The target is a bacterial NIF system FeS cluster assembly NifU C-terminal domain-containing protein.

Target sequence: MKEQVLAALEKVRPSLQADGGDIELVSVEADGVVKVRLRGACGSCPMSTMTLKMGVEKILKQEVPGVKEVVAVA

Starting binder sequence: SNERLVRRYRDELPPEDQADFESTARTHARMLERNGVVDITDEDFDEGEEVFERTLEENVEGEEEVRRWRRIERVFKRFLRALLRRLRRRHQ

The predicted pose of the binder on its target:
Amino acid sequence: MKEQVLAALEKVRPSLQADGGDIELVSVEADGVVKVRLRGACGSCPMSTMTLKMGVEKILKQEVPGVKEVVAVA
Amino acid sequence: SNERLVRRYRDELPPEDQADFESTARTHARMLERNGVVDITDEDFDEGEEVFERTLEENVEGEEEVRRWRRIERVFKRFLRALLRRLRRRHQ
């Protein structure tokens, strides 16, 4: 699962990097929770939660069976 | 065409809010289009709203700043629904 998650995250990074942000994988939990760290411009903005839940999470669930949720950590 | 949609919804906001909206909207449009995402559901919007409100409560201070972000988020949700309609037509 971790390798599939890393590959899926590479599909979202160009869109984030275009606006000065980035995303880093922290962990893939056994229960399907994927923990990520948002970097740069998108790390502190309240709208980043919308990008996470309705962009990144949707793509990970689409690409990687077993992903249940994507959460940001500090 | 996505840029025209971004500008249409941006124009609903006061000038001081437009940059914060445009950045998120462009990022989302690129991300969803590049990756073929068309199936964001009402449940997904509800979950996004819950996380957004929690983030505001925990990280944003001042009633005026909270109202500003809620205004931006409201327009963004309408933008995102319009974007999804456009993307779904292109997949059909």

All structures and binding effects described here are computed, and none has been measured.

Design 1 changes binder Met31 to Leu and Thr55 to Tyr. Met31, in helix 2, lies against target Val12, Ser15, Leu16, Gly55, Val56 and Ile59; Thr55, in helix 3, meets target Pro46 and Thr49. The result is likely a better binder than the start, and becomes the incumbent. Leu31 keeps Val12, Ser15, Gly55 and Ile59, while Tyr55 adds target Cys45 and a hydrogen bond to the Ser44 backbone. A compact leucine may suit the nonpolar patch, and the ring reaches farther along the target, but their contributions cannot be separated.

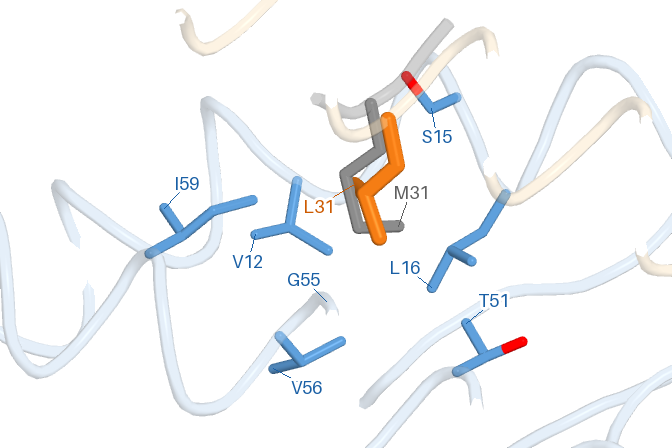
Met31 to Leu beside target Val12, Ser15, Gly55 and Ile59, with the old side chain gray, the new one orange and target residues blue. Only one of the repeated predictions is pictured each time, with dashes for its possible hydrogen bonds; a bond that most other predictions lack is treated as absent in the text.

Design 2 changes binder Arg54, a helix 3 residue with no lasting target contact, to Glu. This seems to leave predicted affinity intact, and the incumbent stays. Glu54 is also out of contact, which probably explains why reversing the charge matters so little.

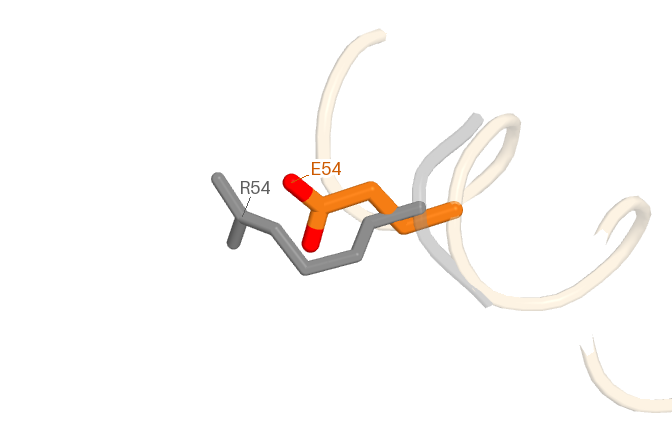
Arg54 to Glu, with no target residue near enough to draw.

Design 3 changes binder Thr27 to Asp and Leu31 to Phe. Thr27 hydrogen-bonds to target Asp19, and Leu31 occupies the patch around Val12 and Ile59. The model shows a large loss in affinity relative to the incumbent. Asp27 replaces the hydrogen bond with a negative charge beside another. Phe31 reaches target Leu16 and Val56, but binder Arg30 slips off Ser15 and Ala18. Repulsion, crowding or both could be responsible.

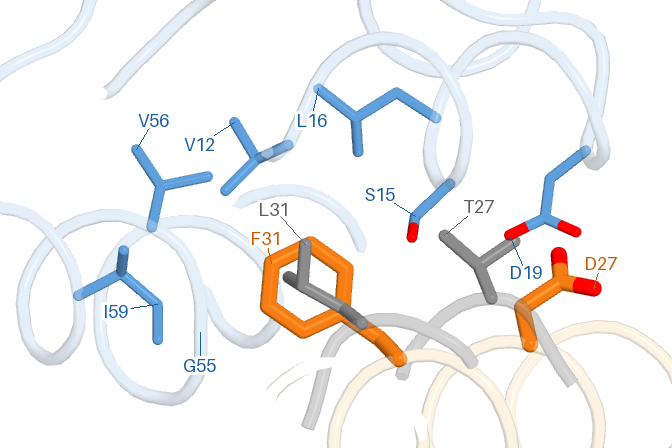
Leu31 to Phe and Thr27 to Asp, with target Val12, Leu16, Asp19 and Ile59.

Design 4 changes binder Asn35 to Trp in helix 2, where the asparagine touches target Ile59 and its backbone hydrogen-bonds to Gln62. The computed call is that binding is down. Trp35 keeps those contacts and adds target Lys11, Val12 and Glu63, but binder Leu31 loses Val12 and Val37 loses Ile59. The large ring may gain its surface by displacing its neighbors.

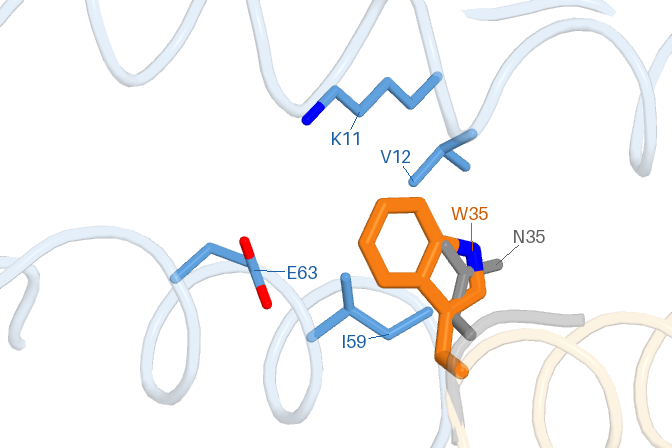
Asn35 to Trp, with target Lys11, Val12, Ile59 and Glu63.

Design 5 changes binder Arg26 to Asn, Arg30 to Ile and Leu31 to Phe. Arg26 only grazes target Asp19, Arg30 forms a salt bridge with it and rests on Ser15 and Ala18, and Leu31 sits by Val12. This is likely a far poorer binder than the incumbent. Asn26 remains marginal, Ile30 retains only Ser15, and Phe31 adds no partners. The missing salt bridge is a plausible cost, and both designs with Phe31 have now fared badly, though neither isolates it.

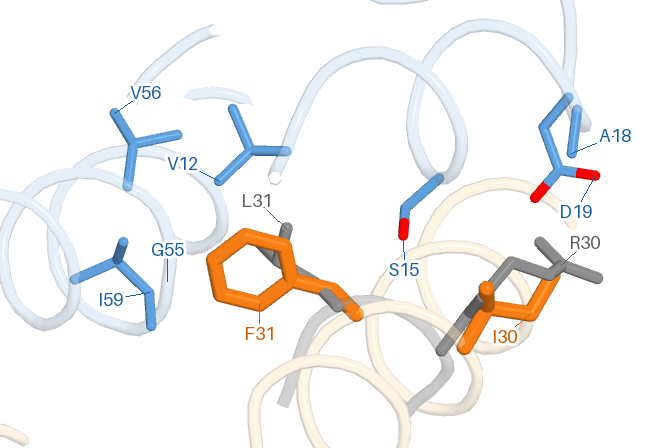
Leu31 to Phe and Arg30 to Ile, with target Val12, Ser15, Ala18 and Asp19.

Design 6 changes binder Thr24 to Arg, Val51 to Ala and Phe52 to Tyr. Thr24 touches target Met47, Val51 touches Thr49 and Lys53, and Phe52 covers Pro46, Met47 and Met50. Together they seem to leave modelled affinity about level, so the incumbent stands. Arg24 adds Cys45 and takes over the Asp19 salt bridge from Arg30, Ala51 gives up Thr49, and Tyr52 keeps the ring's partners. Gains and losses may cancel.

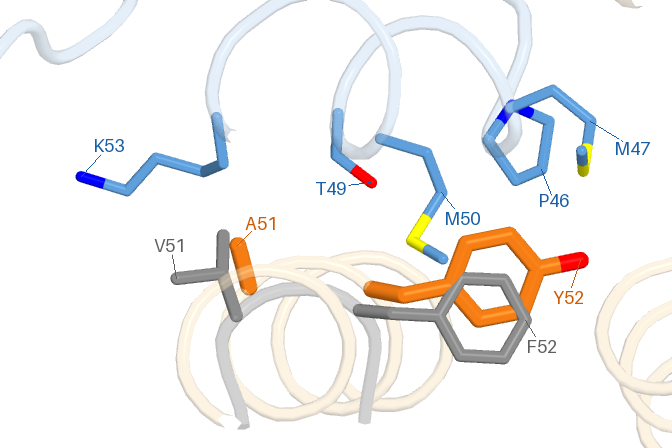
Phe52 to Tyr and Val51 to Ala, with target Pro46, Met47, Thr49, Met50 and Lys53.

Design 7 changes only binder Arg30 to Ile, at the position that meets target Ser15, Ala18 and Asp19. The binder shows a predicted loss in affinity against the incumbent. Ile30 touches just Ser15, being too short and uncharged to pair with Asp19, which argues for the value of the salt bridge. The loss is smaller than in design 5, so the other changes there probably added harm.

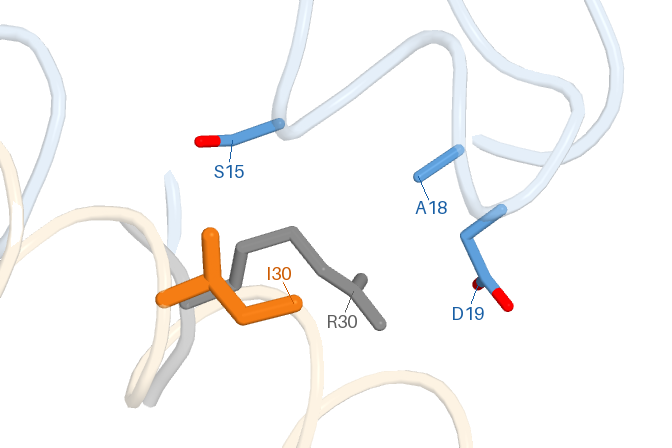
Arg30 to Ile, with target Ser15, Ala18 and Asp19.

Design 8 changes binder His28 to Asn. This helix 2 histidine leans on target Thr51 and Met54 and hydrogen-bonds to the Met54 backbone. Here the prediction is that binding is up, and Asn28 enters the incumbent. It leaves Met54 but stays against Thr51, now with a hydrogen bond. A smaller polar side chain may fit this spot more easily than the ring.

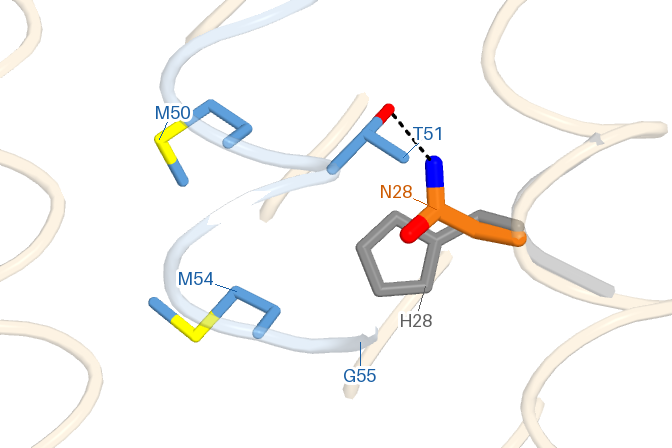
His28 to Asn, with target Met50, Thr51, Met54 and Gly55.

Design 9 changes binder Arg30 to Lys, Phe45 to Met and Tyr55 to Phe. Arg30 pairs with target Asp19, Phe45 rests on Met54, and Tyr55 hydrogen-bonds to the Ser44 backbone. The combination is likely a poorer binder than the incumbent. Lys30 holds the salt bridge but loses Ser15, Met45 hardly reaches Met54, and Phe55 keeps its nonpolar contacts without the hydrogen bond. Each conservative swap gives something up, and the costs may add.

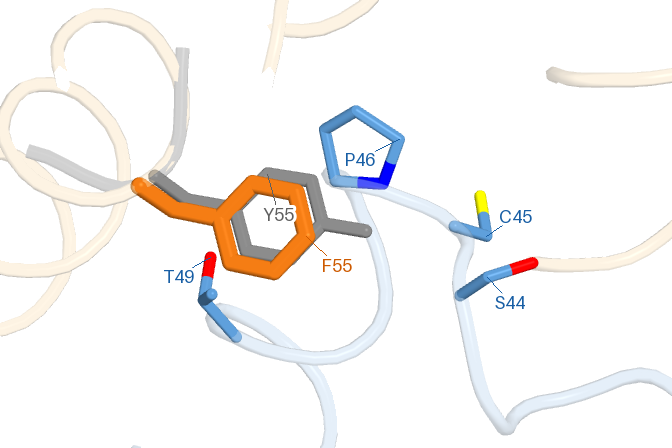
Tyr55 to Phe, with target Ser44, Cys45, Pro46 and Thr49.

Design 10 changes binder Ile40 to Leu, Asp44 to Asn and Tyr55 to Lys. Ile40, in a loop, touches target Met54 and Lys58; Asp44 forms a salt bridge with Lys58; Tyr55 spans Ser44, Cys45, Pro46 and Thr49. These changes seem to diminish computed affinity sharply. Leu40 keeps the same partners, but neutral Asn44 loses the salt bridge and Lys55 loses Ser44 and Cys45, making those two the likelier causes.

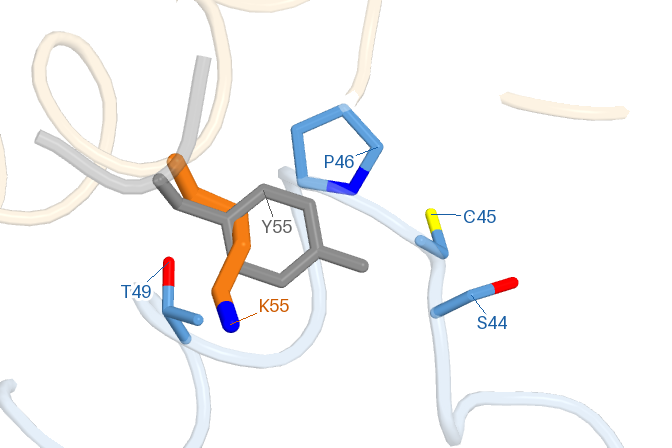
Tyr55 to Lys, with target Ser44, Cys45, Pro46 and Thr49.

Design 11 changes binder Ala19, in helix 2 and without a stable target contact, to Glu. The model shows parity in affinity with the incumbent, which is retained. Glu19 finds no partner either, so the added charge presumably lies too far away to matter.

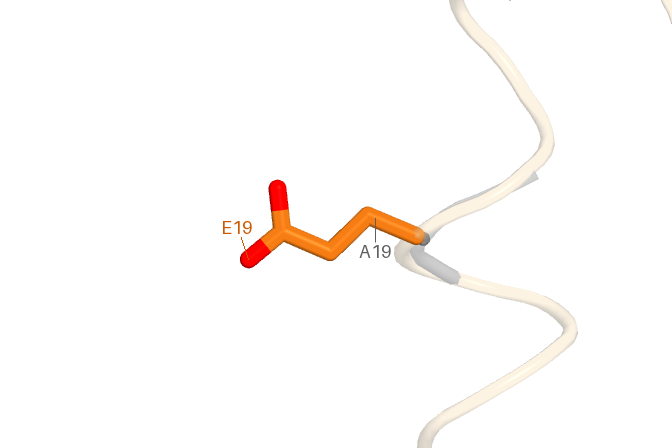
Ala19 to Glu, with no target residue within drawing range.

Design 12 changes binder Asn28 to Ser, Gly36 to Thr and Gly48 to Trp. Asn28 hydrogen-bonds to target Thr51, Gly36 skims Gln62, and Gly48, in helix 3, sits just off Met50, Lys53 and Met54. The call from the model is that binding is down. Ser28 trades Thr51 for Met50, and Thr36 stays peripheral. Trp48 meets Met47, Thr49, Met50 and Met54, but binder Phe52 and Glu73 lose Met47. The ring may wedge the surfaces apart, though the lost Thr51 bond could also count.

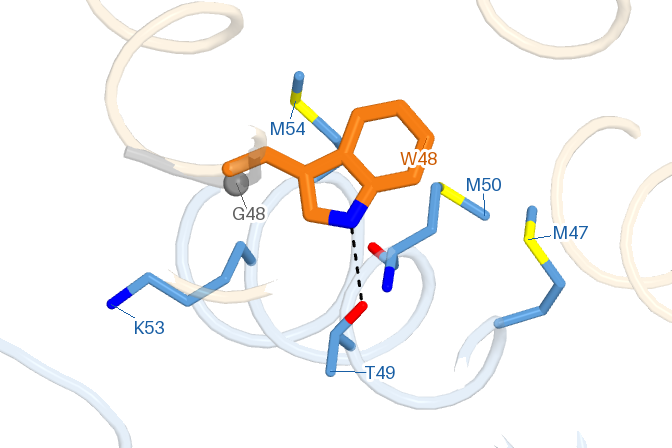
Gly48 to Trp, with target Met47, Thr49, Met50, Lys53 and Met54.

Design 13 changes binder Thr27 to Pro and Phe76 to Trp. Thr27 hydrogen-bonds to target Asp19, and Phe76, in helix 4, lies against Met47 and Met50. The pair likely makes a poorer binder than the incumbent. Trp76 extends to Met54, while Pro27 touches Asp19 without bonding to it. Proline has neither a hydroxyl nor a backbone NH and can distort a helix, so it is the stronger suspect.

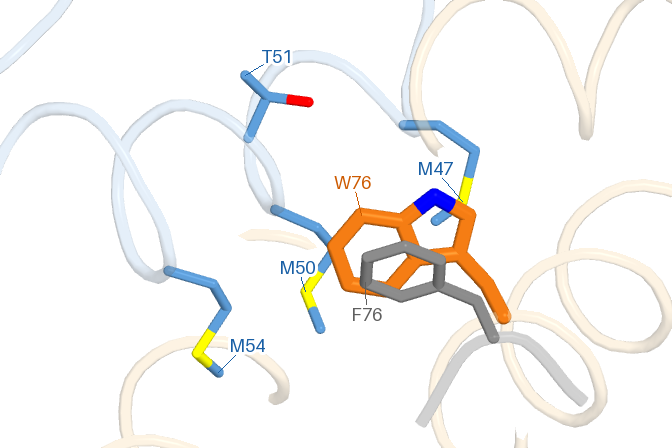
Phe76 to Trp, with target Met47, Met50, Thr51 and Met54.

Design 14 changes binder Asn28 to Thr, Gly48 to Ala and Glu50 to Asp. Asn28 bonds to target Thr51, Gly48 scarcely touches Met50, Lys53 and Met54, and Glu50 has no regular partner. The set seems to enhance predicted affinity, and all three changes join the incumbent. Ala48 settles against those same three target residues. Thr28 only brushes Thr51, Asp50 remains out of contact, and binder Thr27 gains Leu16. A methyl group that fills a small gap and steadies the helix is an attractive explanation, but it is not tested alone.

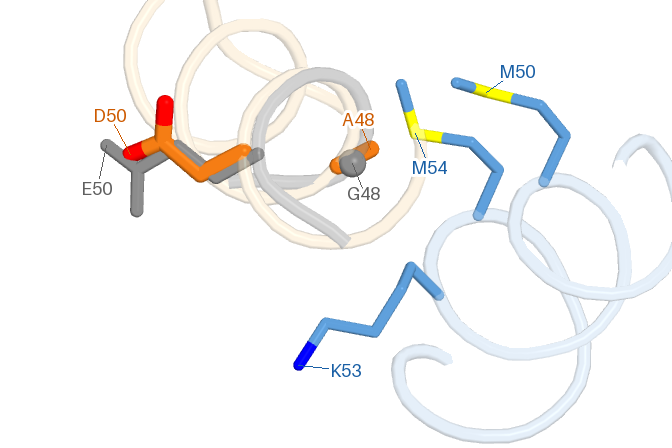
Gly48 to Ala and Glu50 to Asp, with target Met50, Lys53 and Met54.

Design 15 changes binder Thr27 to His, Asp44 to Tyr and Phe45 to Leu. Thr27 touches target Leu16 and hydrogen-bonds to Asp19, Asp44 pairs with Lys58, and Phe45 meets Met54. A large loss in affinity relative to the incumbent is predicted. His27 bonds to the Leu16 backbone, Tyr44 bonds to Glu57 and the Lys53 backbone, and Leu45 keeps Met54. These new bonds apparently cannot replace the lost Asp19 hydrogen bonds and Lys58 salt bridge.

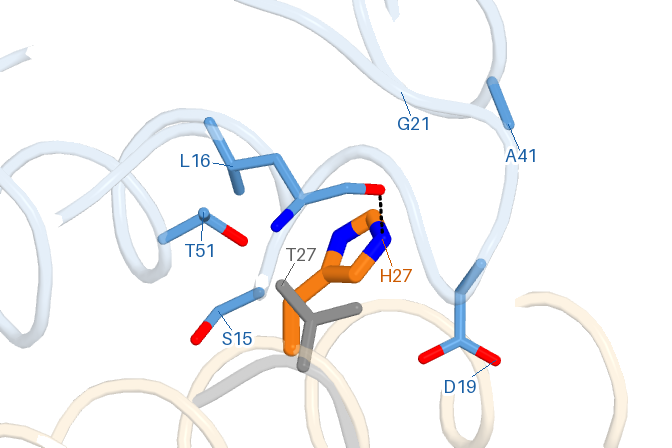
Thr27 to His, with target Ser15, Leu16, Asp19 and Thr51.

Design 16 changes binder Ala48, nestled against target Met50, Lys53 and Met54, to Leu. By the computation, binding is down. Leu48 gains no new partner, while binder Trp69 loses Cys45 and Glu73 loses Met47. As with tryptophan, extra bulk here appears to loosen helix 4's contacts, suggesting room for little more than a methyl group.

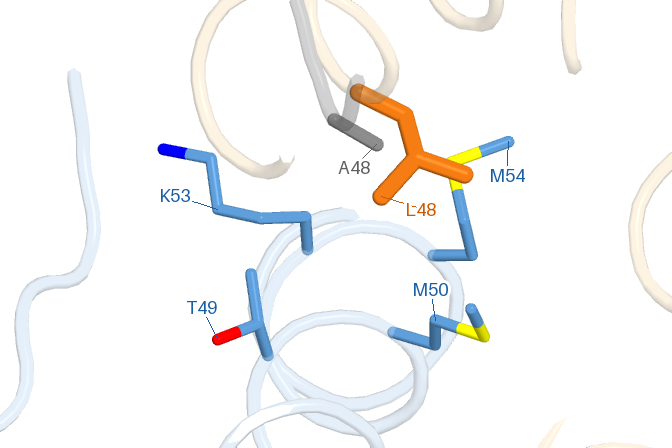
Ala48 to Leu, with target Thr49, Met50, Lys53 and Met54.

Design 17 changes binder Phe76, which contacts target Met47 and Met50, to Tyr. It is likely on par with the incumbent, which stays. Tyr76 meets the same methionines, so the ring probably does the work and the hydroxyl is simply tolerated.

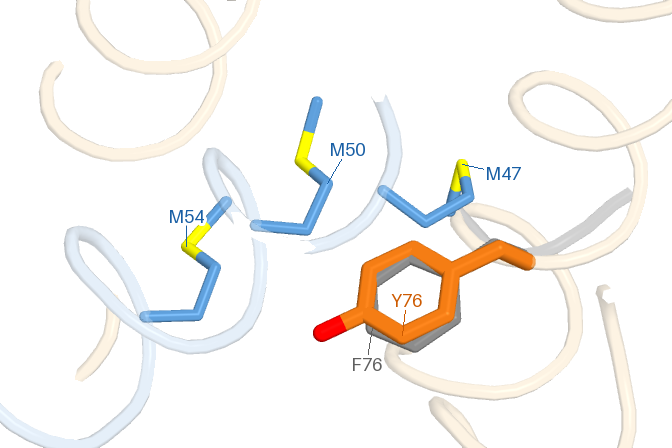
Phe76 to Tyr, with target Met47, Met50 and Met54.

Design 18 changes binder Phe52 to Gln, Leu56 to Phe and Val60 to Lys. Phe52 covers target Pro46 and Met50, Leu56 touches Pro46, and Val60, in a loop, lies at its fringe. This seems to diminish modelled affinity greatly. Gln52 hydrogen-bonds to the Pro46 backbone but loses the ring's packing, Phe56 keeps Pro46, and Lys60 is out of contact. Binder Tyr55 bonds to Ser44 but leaves Cys45 and Thr49. Losing aromatic cover over this nonpolar surface is a plausible cause, though not an isolated one.

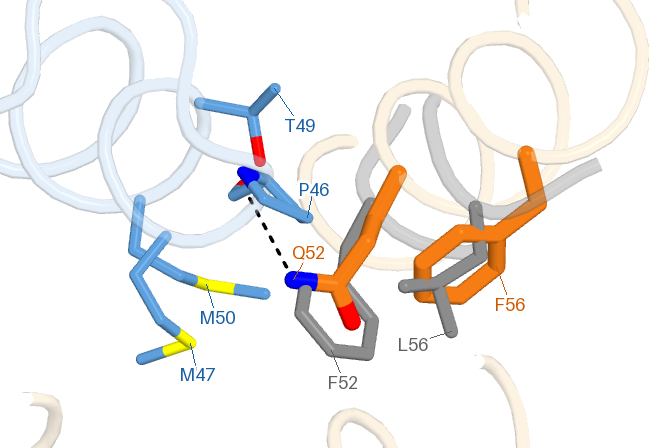
Phe52 to Gln and Leu56 to Phe, with target Pro46, Met47, Thr49 and Met50.

The best overall is design 14, predicted to bind far better than the start, with a confidently modelled interface. It carries His28 to Thr, Met31 to Leu, Gly48 to Ala, Glu50 to Asp and Thr55 to Tyr.

Final binder sequence: SNERLVRRYRDELPPEDQADFESTARTTARLLERNGVVDITDEDFDEAEDVFERYLEENVEGEEEVRRWRRIERVFKRFLRALLRRLRRRHQ

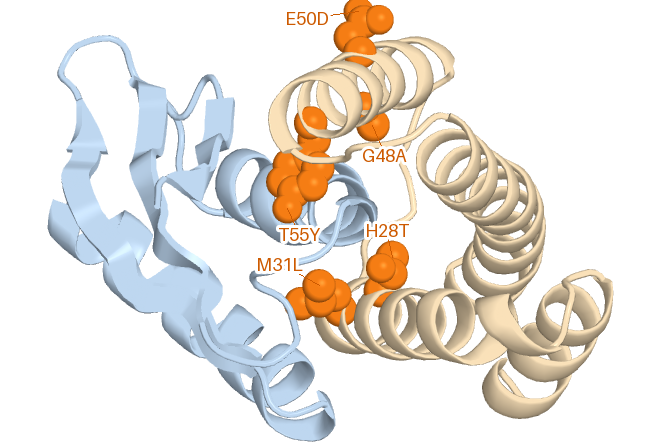
The final complex, with the target pale blue, the binder pale orange and side chains that differ from the start as orange spheres.

Against this target, the predictions favor closely fitted nonpolar side chains flanked by matched polar ones. Binder Leu31 suits the patch at target Val12, Gly55 and Ile59. Binder Phe52, Tyr55, Trp69 and Phe76 supply rings around target Cys45, Pro46, Met47 and Met50, with tyrosine tolerated at 76 and apparently at 52. Binder Ile40, Phe45 and Leu80 cover target Met54. Position 48 does best with alanine, and position 28 with a modest polar residue such as threonine or asparagine. At the edges, target Asp19 is best met by binder Thr27 and Arg30, and target Lys58 by Asp44.

The predictions disfavor bulky residues at binder 35 and 48, and loss of the Asp19 salt bridge. Evidence from combined changes also warns against phenylalanine at 31, aspartate or proline at 27, an uncharged residue at 44, and flexible polar chains in place of the rings at 52 and 55. Charge changes at binder 19 and 54, away from the target, make little predicted difference.